# Substitutions in a minibinder against an HK97 gp10 family phage protein

The target is an HK97 gp10 family phage protein from Methanobrevibacter sp.

Target sequence: MPVEITRNDTFTKKTDSSAYIKAMEDTVSEVSQKTMSECQSECPVRTGNLRDSHSVESDGMEATIRNSAEYWMYVVYGTSRMSANNYPQRAWNTIISQDMIGEIFKNKLKENGIDTE

Starting binder sequence: QEFEEFTLKIDGNEIKIDNRPIFKKFQKKIKKLFERFKKSGIDEEVLVKAARKLVKEIIKEFLEKEKEKE

Computed backbone of the complex, before any changes:
Amino acid sequence: MPVEITRNDTFTKKTDSSAYIKAMEDTVSEVSQKTMSECQSECPVRTGNLRDSHSVESDGMEATIRNSAEYWMYVVYGTSRMSANNYPQRAWNTIISQDMIGEIFKNKLKENGIDTE
Amino acid sequence: QEFEEFTLKIDGNEIKIDNRPIFKKFQKKIKKLFERFKKSGIDEEVLVKAARKLVKEIIKEFLEKEKEKE
């Protein structure tokens, strides 16, 4: 049985801006998901609770990564007994330094039926 | 015109990533172009060419901004 391929309605998308806007929103979503995954890779791990407590939500051109572990702020900012570990900033710096956001956007445009060549 | 990169802010238990500055200019231009198409009946080929040009401009601006950080 062949895999059903969801086709973009290229005529409709060529005649309004929704495909371009969706490509931007999909770019934000992918960048945010990659950043969350990098946070999970770089955070300290003992039981895995801190790693597994990350979540991400994107809405339009904005995204929020949350960590539900109550001690998360002590890890990131440190205490009198524990050095600060700003792994979220490092994760972000890693993602942004890869020069990938333009390429992701090109790919999202193509997925929405927009020629990038 | 003010030109901003993505920003990240840590606030309480949240990490906020604001991608709006990079795409705000492109969103405004592309919406305006399609509104003109709907109102004036610009030929579809002209619309597609203009939209493709805007796409190339924002992608080029993306890459040039990242190089200028040096």

All structures and effects described here are computed, and none has been confirmed by experiment.

1. In the I15M/I30M variant, the binder's predicted hold on the target is weaker than that of the starting design, the first baseline. Ile15, in the binder's second strand, pairs through its backbone with target Ile65 and lies against Ile65, Trp72 and Pro88. Ile30, in its first helix, touches target Tyr20. Flexible methionine may fit less well at either site, but the variant cannot be placed reliably, and both isoleucines stay.

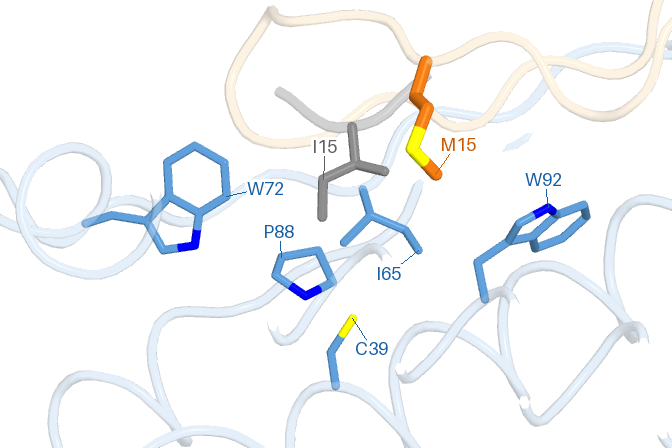
I15M overlaid on the earlier design's pose near target Ile65, Trp72 and Pro88, with the old side chain gray, the new one orange and target residues blue. Throughout, dashed lines are the polar contacts of just the one model drawn; the discussion ignores those that don't recur across predictions.

2. If E14R/E66P is tested, it is predicted to come out about level with the baseline. In the binder's second strand, Arg14 still touches target Thr64 and Arg66, but a like-charge pairing replaces the salt bridge to Arg66. In the second helix, proline removes the contact between Glu66 and the similarly charged target Asp99. These changes may offset each other, or both may matter little. Neither is kept.

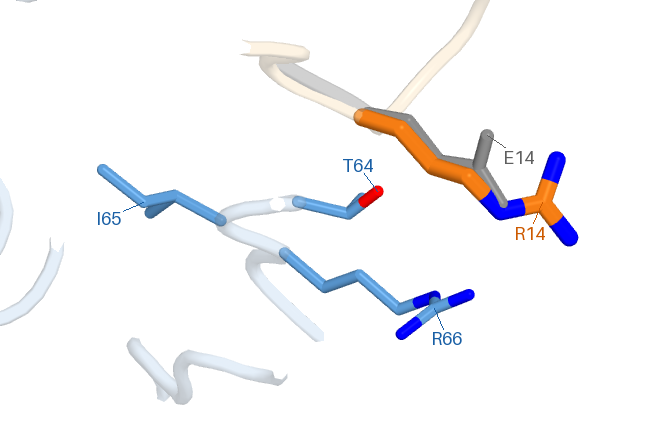
E14R beside target Thr64, Ile65 and Arg66.

3. Computationally, the binder carrying E44R/L63V binds unfavorably compared with the baseline. Both positions lie in the second helix, where Glu44 only grazes target Phe11, Lys14 and Thr15, and Leu63 grazes target Asp99. The variant's position on the target is uncertain, and such marginal contacts do not explain the decline. The pair is discarded.

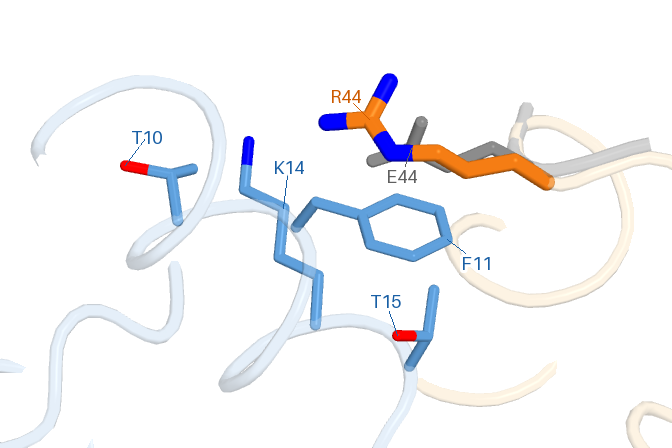
E44R near target Phe11, Lys14 and Thr15.

4. For F6W/F34N, the model expects binding to fall. Phe6, in a binder loop, rests against target Trp92, Ile96 and Ile101, while Phe34, in the first helix, covers target Lys14 through Ser17 and Tyr20. Tryptophan may crowd the first site, and small, polar asparagine may leave the second underfilled. No dependable arrangement emerges to test either idea, and the baseline stands.

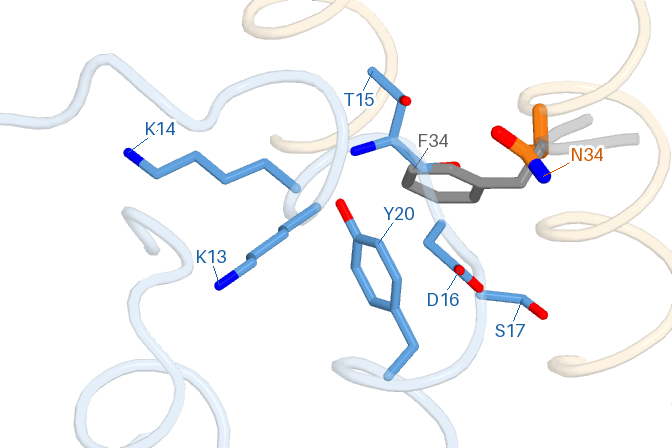
F34N with target Lys14, Thr15, Asp16, Ser17 and Tyr20.

5. Modeling suggests that, upon D18W/F37M, the binder loses affinity for the target. Asp18, in the second strand, only brushes target Met61, and Phe37, in the first helix, contacts target Thr15. The variant trades a charge for a bulky ring at one site and a ring for a flexible chain at the other. Its binding mode is unresolved, so the cause is unclear, and it is not retained.

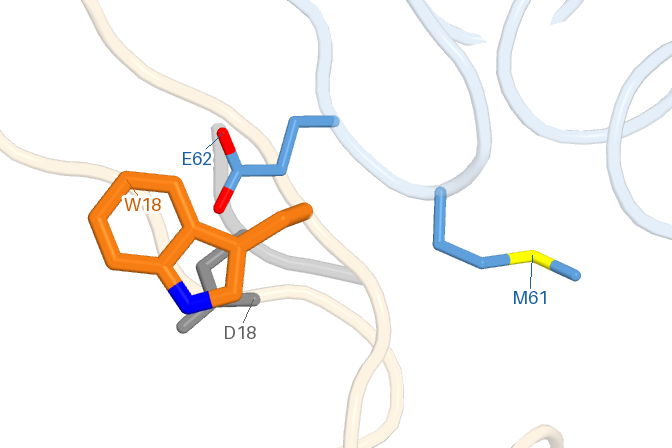
D18W beside target Met61 and Glu62.

6. It would seem that F34W/E66L leaves predicted affinity far lower. Leucine removes the charge of binder Glu66 near target Asp99, yet the complex can no longer be modeled with confidence. Both variants that replace binder Phe34 fare worse, which hints that the surface around target Tyr20 suits a ring of phenylalanine's size, although neither isolates that position. The baseline is unchanged.

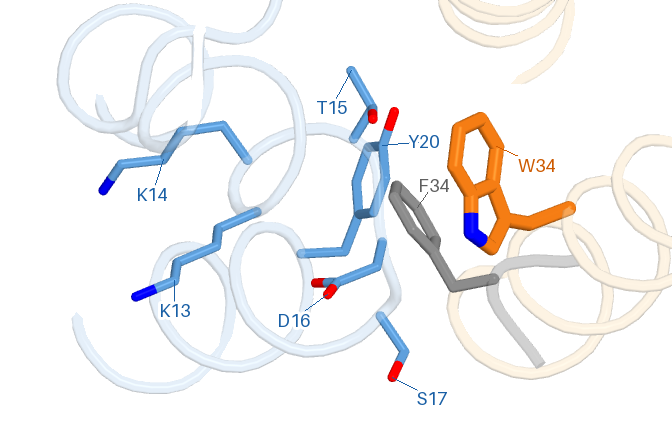
F34W with target Lys14, Thr15, Asp16, Ser17 and Tyr20.

7. In the I15A/Q27A variant, the binder's predicted hold on the target is essentially unchanged. Ala15 gives up the side-chain contacts with target Ile65, Trp72 and Pro88 but preserves the backbone hydrogen bond to Ile65. Ala27, in the first helix, touches target Met24 as glutamine did. Strand pairing may therefore matter more than bulk at binder position 15, and the decline in variant 1 is unlikely to reflect a simple need for isoleucine there. Neither alanine is adopted.

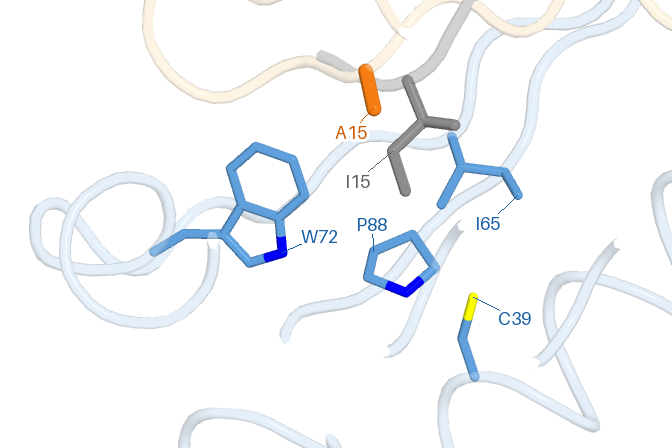
I15A facing target Cys39, Ile65, Trp72 and Pro88.

8. If N19F/F62M is tested, it is predicted to come out far ahead of the baseline. Asn19, in the binder's first helix, touches target Val28 and forms a backbone hydrogen bond with Met61. Phenylalanine keeps both interactions and extends its packing to target Val31, Met61 and Trp92, plausibly filling a hydrophobic hollow that a polar amide serves poorly. In the second helix, Met62 retains the contact with target Ile101 and adds Gly102 and Phe105. Either substitution may contribute, and both enter the new baseline.

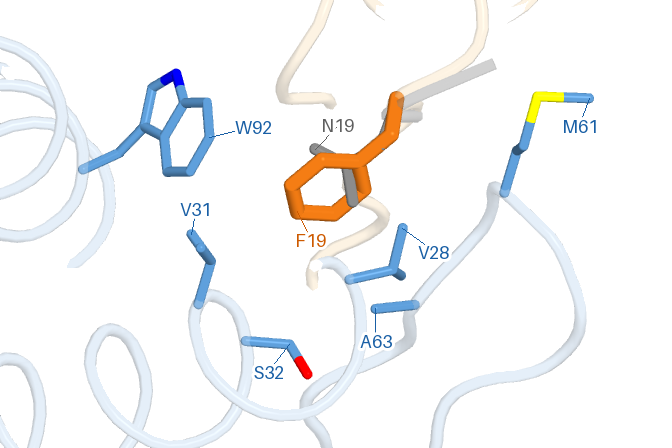
N19F among target Val28, Val31, Met61 and Trp92.

9. Computationally, the binder carrying F19S/Q27F binds less favorably than this new baseline. Ser19 hydrogen-bonds to the backbone of target Met61 but loses Val28, Val31 and Trp92, although binder Phe6 now reaches the two valines. Phe27 meets the same target residues as glutamine does in the baseline: Ile21, Met24 and Met61. The loss of the ring at position 19 is thus the likelier cause, and the variant is set aside.

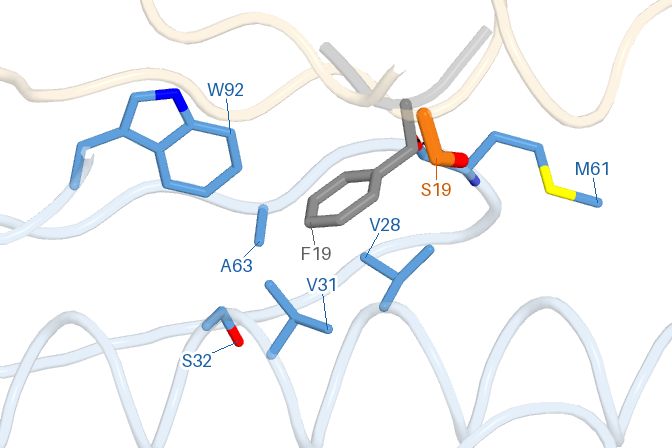
F19S among target Val28, Val31, Met61 and Trp92.

10. For I10D/I17Q, the model expects binding to drop. Ile10, in the binder's first strand, lies against target Trp72, Tyr77 and Pro88, whereas aspartate makes no lasting contact. In the second strand, Gln17 keeps the backbone pairing with target Ala63 but loses the packing against Thr35 and Trp92. Polar side chains appear ill suited to this largely nonpolar surface, and both isoleucines remain.

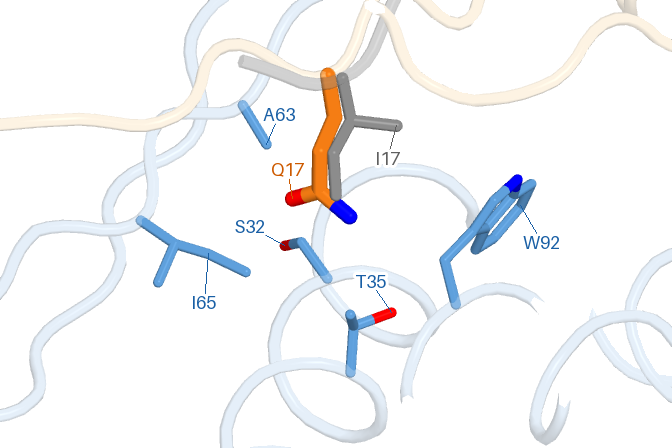
I17Q near target Thr35, Ala63 and Trp92.

11. Modeling suggests that, upon T7A/K31E, the binder roughly retains its affinity for the target. Position 7, in the first strand, has no persistent contact as either threonine or alanine. In the first helix, Lys31 rests on target Ile21, while glutamate only skims Ser17 and Ile21. Tolerance of a charge reversal suggests a peripheral site. The baseline is kept.

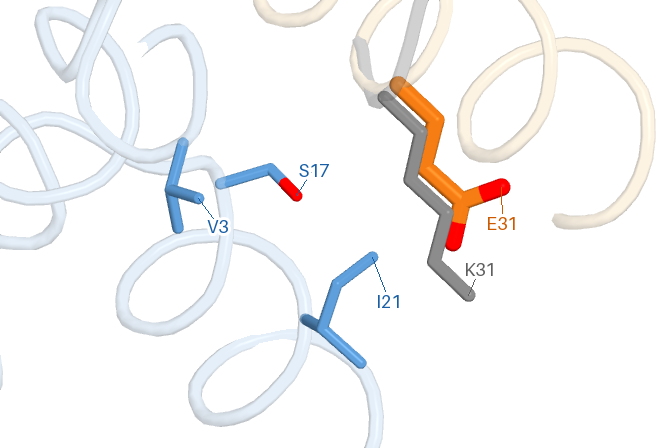
K31E near target Ser17 and Ile21.

12. It would seem that F3Y/I17Q leaves predicted affinity much lower. Binder Phe3, in a loop, has no stable contact, and tyrosine merely brushes target Ile96. Gln17 now touches target Ser32 and hydrogen-bonds to Thr35, but again loses Trp92. The decline of both I17Q variants suggests that nonpolar packing is worth more here than a polar bond, though each carries a second change. This one is also dropped.

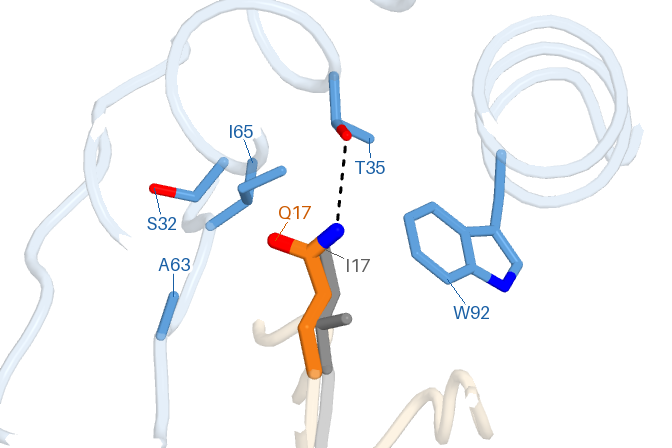
I17Q with target Ser32, Thr35, Ala63 and Trp92.

13. In the N13V/F19I variant, the binder's predicted hold on the target is far weaker. Asn13, in the loop between the binder's strands, hydrogen-bonds to the backbone of target Asn67, and valine, being β-branched, often fits tight turns poorly. Ile19 remains hydrophobic but may lack the reach of phenylalanine toward target Val31 and Trp92. With no trustworthy structure, both explanations are tentative, and neither substitution is kept.

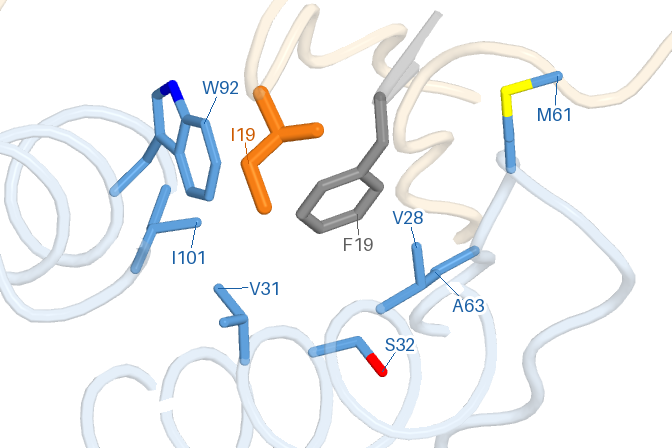
F19I overlaid on the earlier design's pose, among target Val28, Val31, Met61 and Trp92.

14. If F37N/R52H is tested, it is predicted to fall well behind the baseline. Arg52, in the binder's second helix, forms a salt bridge with target Asp115. Histidine, shorter and mostly neutral, loses it and lies against target Tyr20 instead. Binder Asn37 gives up only a faint contact with target Thr15. The salt bridge is the more evident loss, although removing Phe37 could also loosen the binder's fold. Both original residues stay.

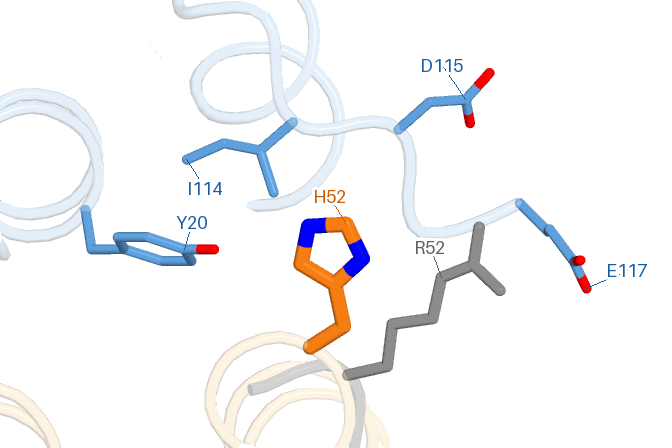
R52H with target Tyr20, Asp115 and Glu117.

15. Computationally, the binder carrying I17Y/K24E binds much less favorably than the baseline. Tyr17 keeps the interactions with target Thr35, Ala63 and Trp92 and adds Ile65, while Glu24, in the first helix, loses only a glancing contact with target Met61. These contacts do not account for so large a decline. The bulkier ring may displace the strands, since binder Ile10 loses target Pro88, but the charge reversal cannot be excluded. The variant is not carried forward.

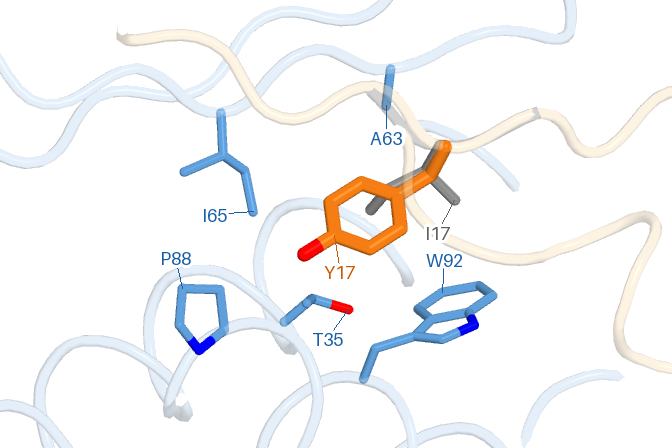
I17Y among target Thr35, Ile65, Pro88 and Trp92.

16. For I59E/E70Q, the model expects binding to rise. Binder Glu70, the last residue, has no steady partner, whereas glutamine touches target Ser97 and hydrogen-bonds to Asp99, plausibly because a neutral amide can approach an acid without repulsion. In the second helix, Glu59 makes lighter contact with target Lys106 than isoleucine did, but offers a complementary charge. Nearby, binder Glu66 gains a hydrogen bond to the backbone of target Met100, and binder Lys69 reaches target Ile96. Both substitutions join the baseline.

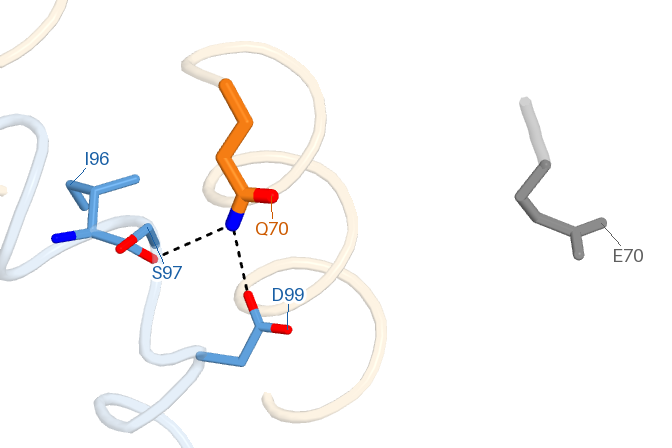
E70Q near target Ile96, Ser97 and Asp99, with the old binder overlaid on the new pose.

17. Modeling suggests that, upon L8F/K69Q, the binder gains affinity for the target. Leu8, in the first strand, touches target Trp92, and the broader phenylalanine also covers Pro88 and Gln89. Near the end of the second helix, Gln69 keeps the contact with target Ile96 and adds a hydrogen bond to Trp92. Both changes engage this tryptophan, so the gain cannot be assigned to one, and both are kept.

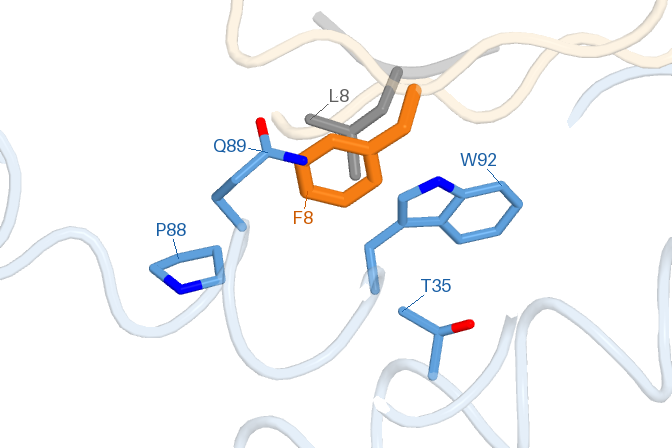
L8F against target Pro88, Gln89 and Trp92.

Variant 17 is the best design overall, with a confidently modeled interface and predicted binding far better than at the start. It carries L8F, N19F, I59E, F62M, K69Q and E70Q.

Final binder sequence: QEFEEFTFKIDGNEIKIDFRPIFKKFQKKIKKLFERFKKSGIDEEVLVKAARKLVKEIEKEMLEKEKEQQ

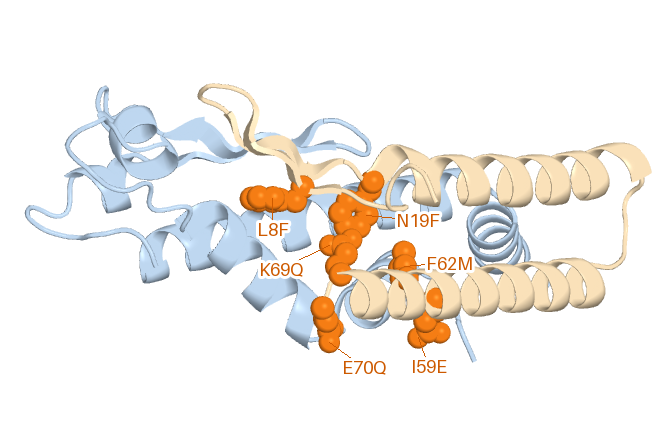
The final complex, with the target pale blue, the binder pale orange and side chains that differ from the start as orange spheres.

The predictions favor a binder whose second strand pairs with the backbone of target Ala63 and Ile65, with hydrophobic side chains filling the adjoining surface. The preferred binder residues are Phe19 against target Val28 and Val31, compact Ile17 and aromatic Phe8 against target Trp92, Ile10 at target Pro88, and Met62 beside target Ile101 and Phe105. Binder Phe6, Phe23, Phe26 and Phe34 extend this packing, although replacements at 23 and 26 are untested.

At the margins, the models favor complementary polar groups: binder Arg52 at target Asp115, Glu59 salt-bridged to target Lys106 in the final structure, and glutamines at binder positions 69 and 70 hydrogen-bonded to target Trp92 and Asp99. Binder positions 7, 15, 27 and 31 appear to tolerate some change. The predictions argue against polar residues at binder positions 10, 17 and 19, tyrosine at 17, and the loss of Phe34 or Arg52, with the caveat that every variant changes two positions together.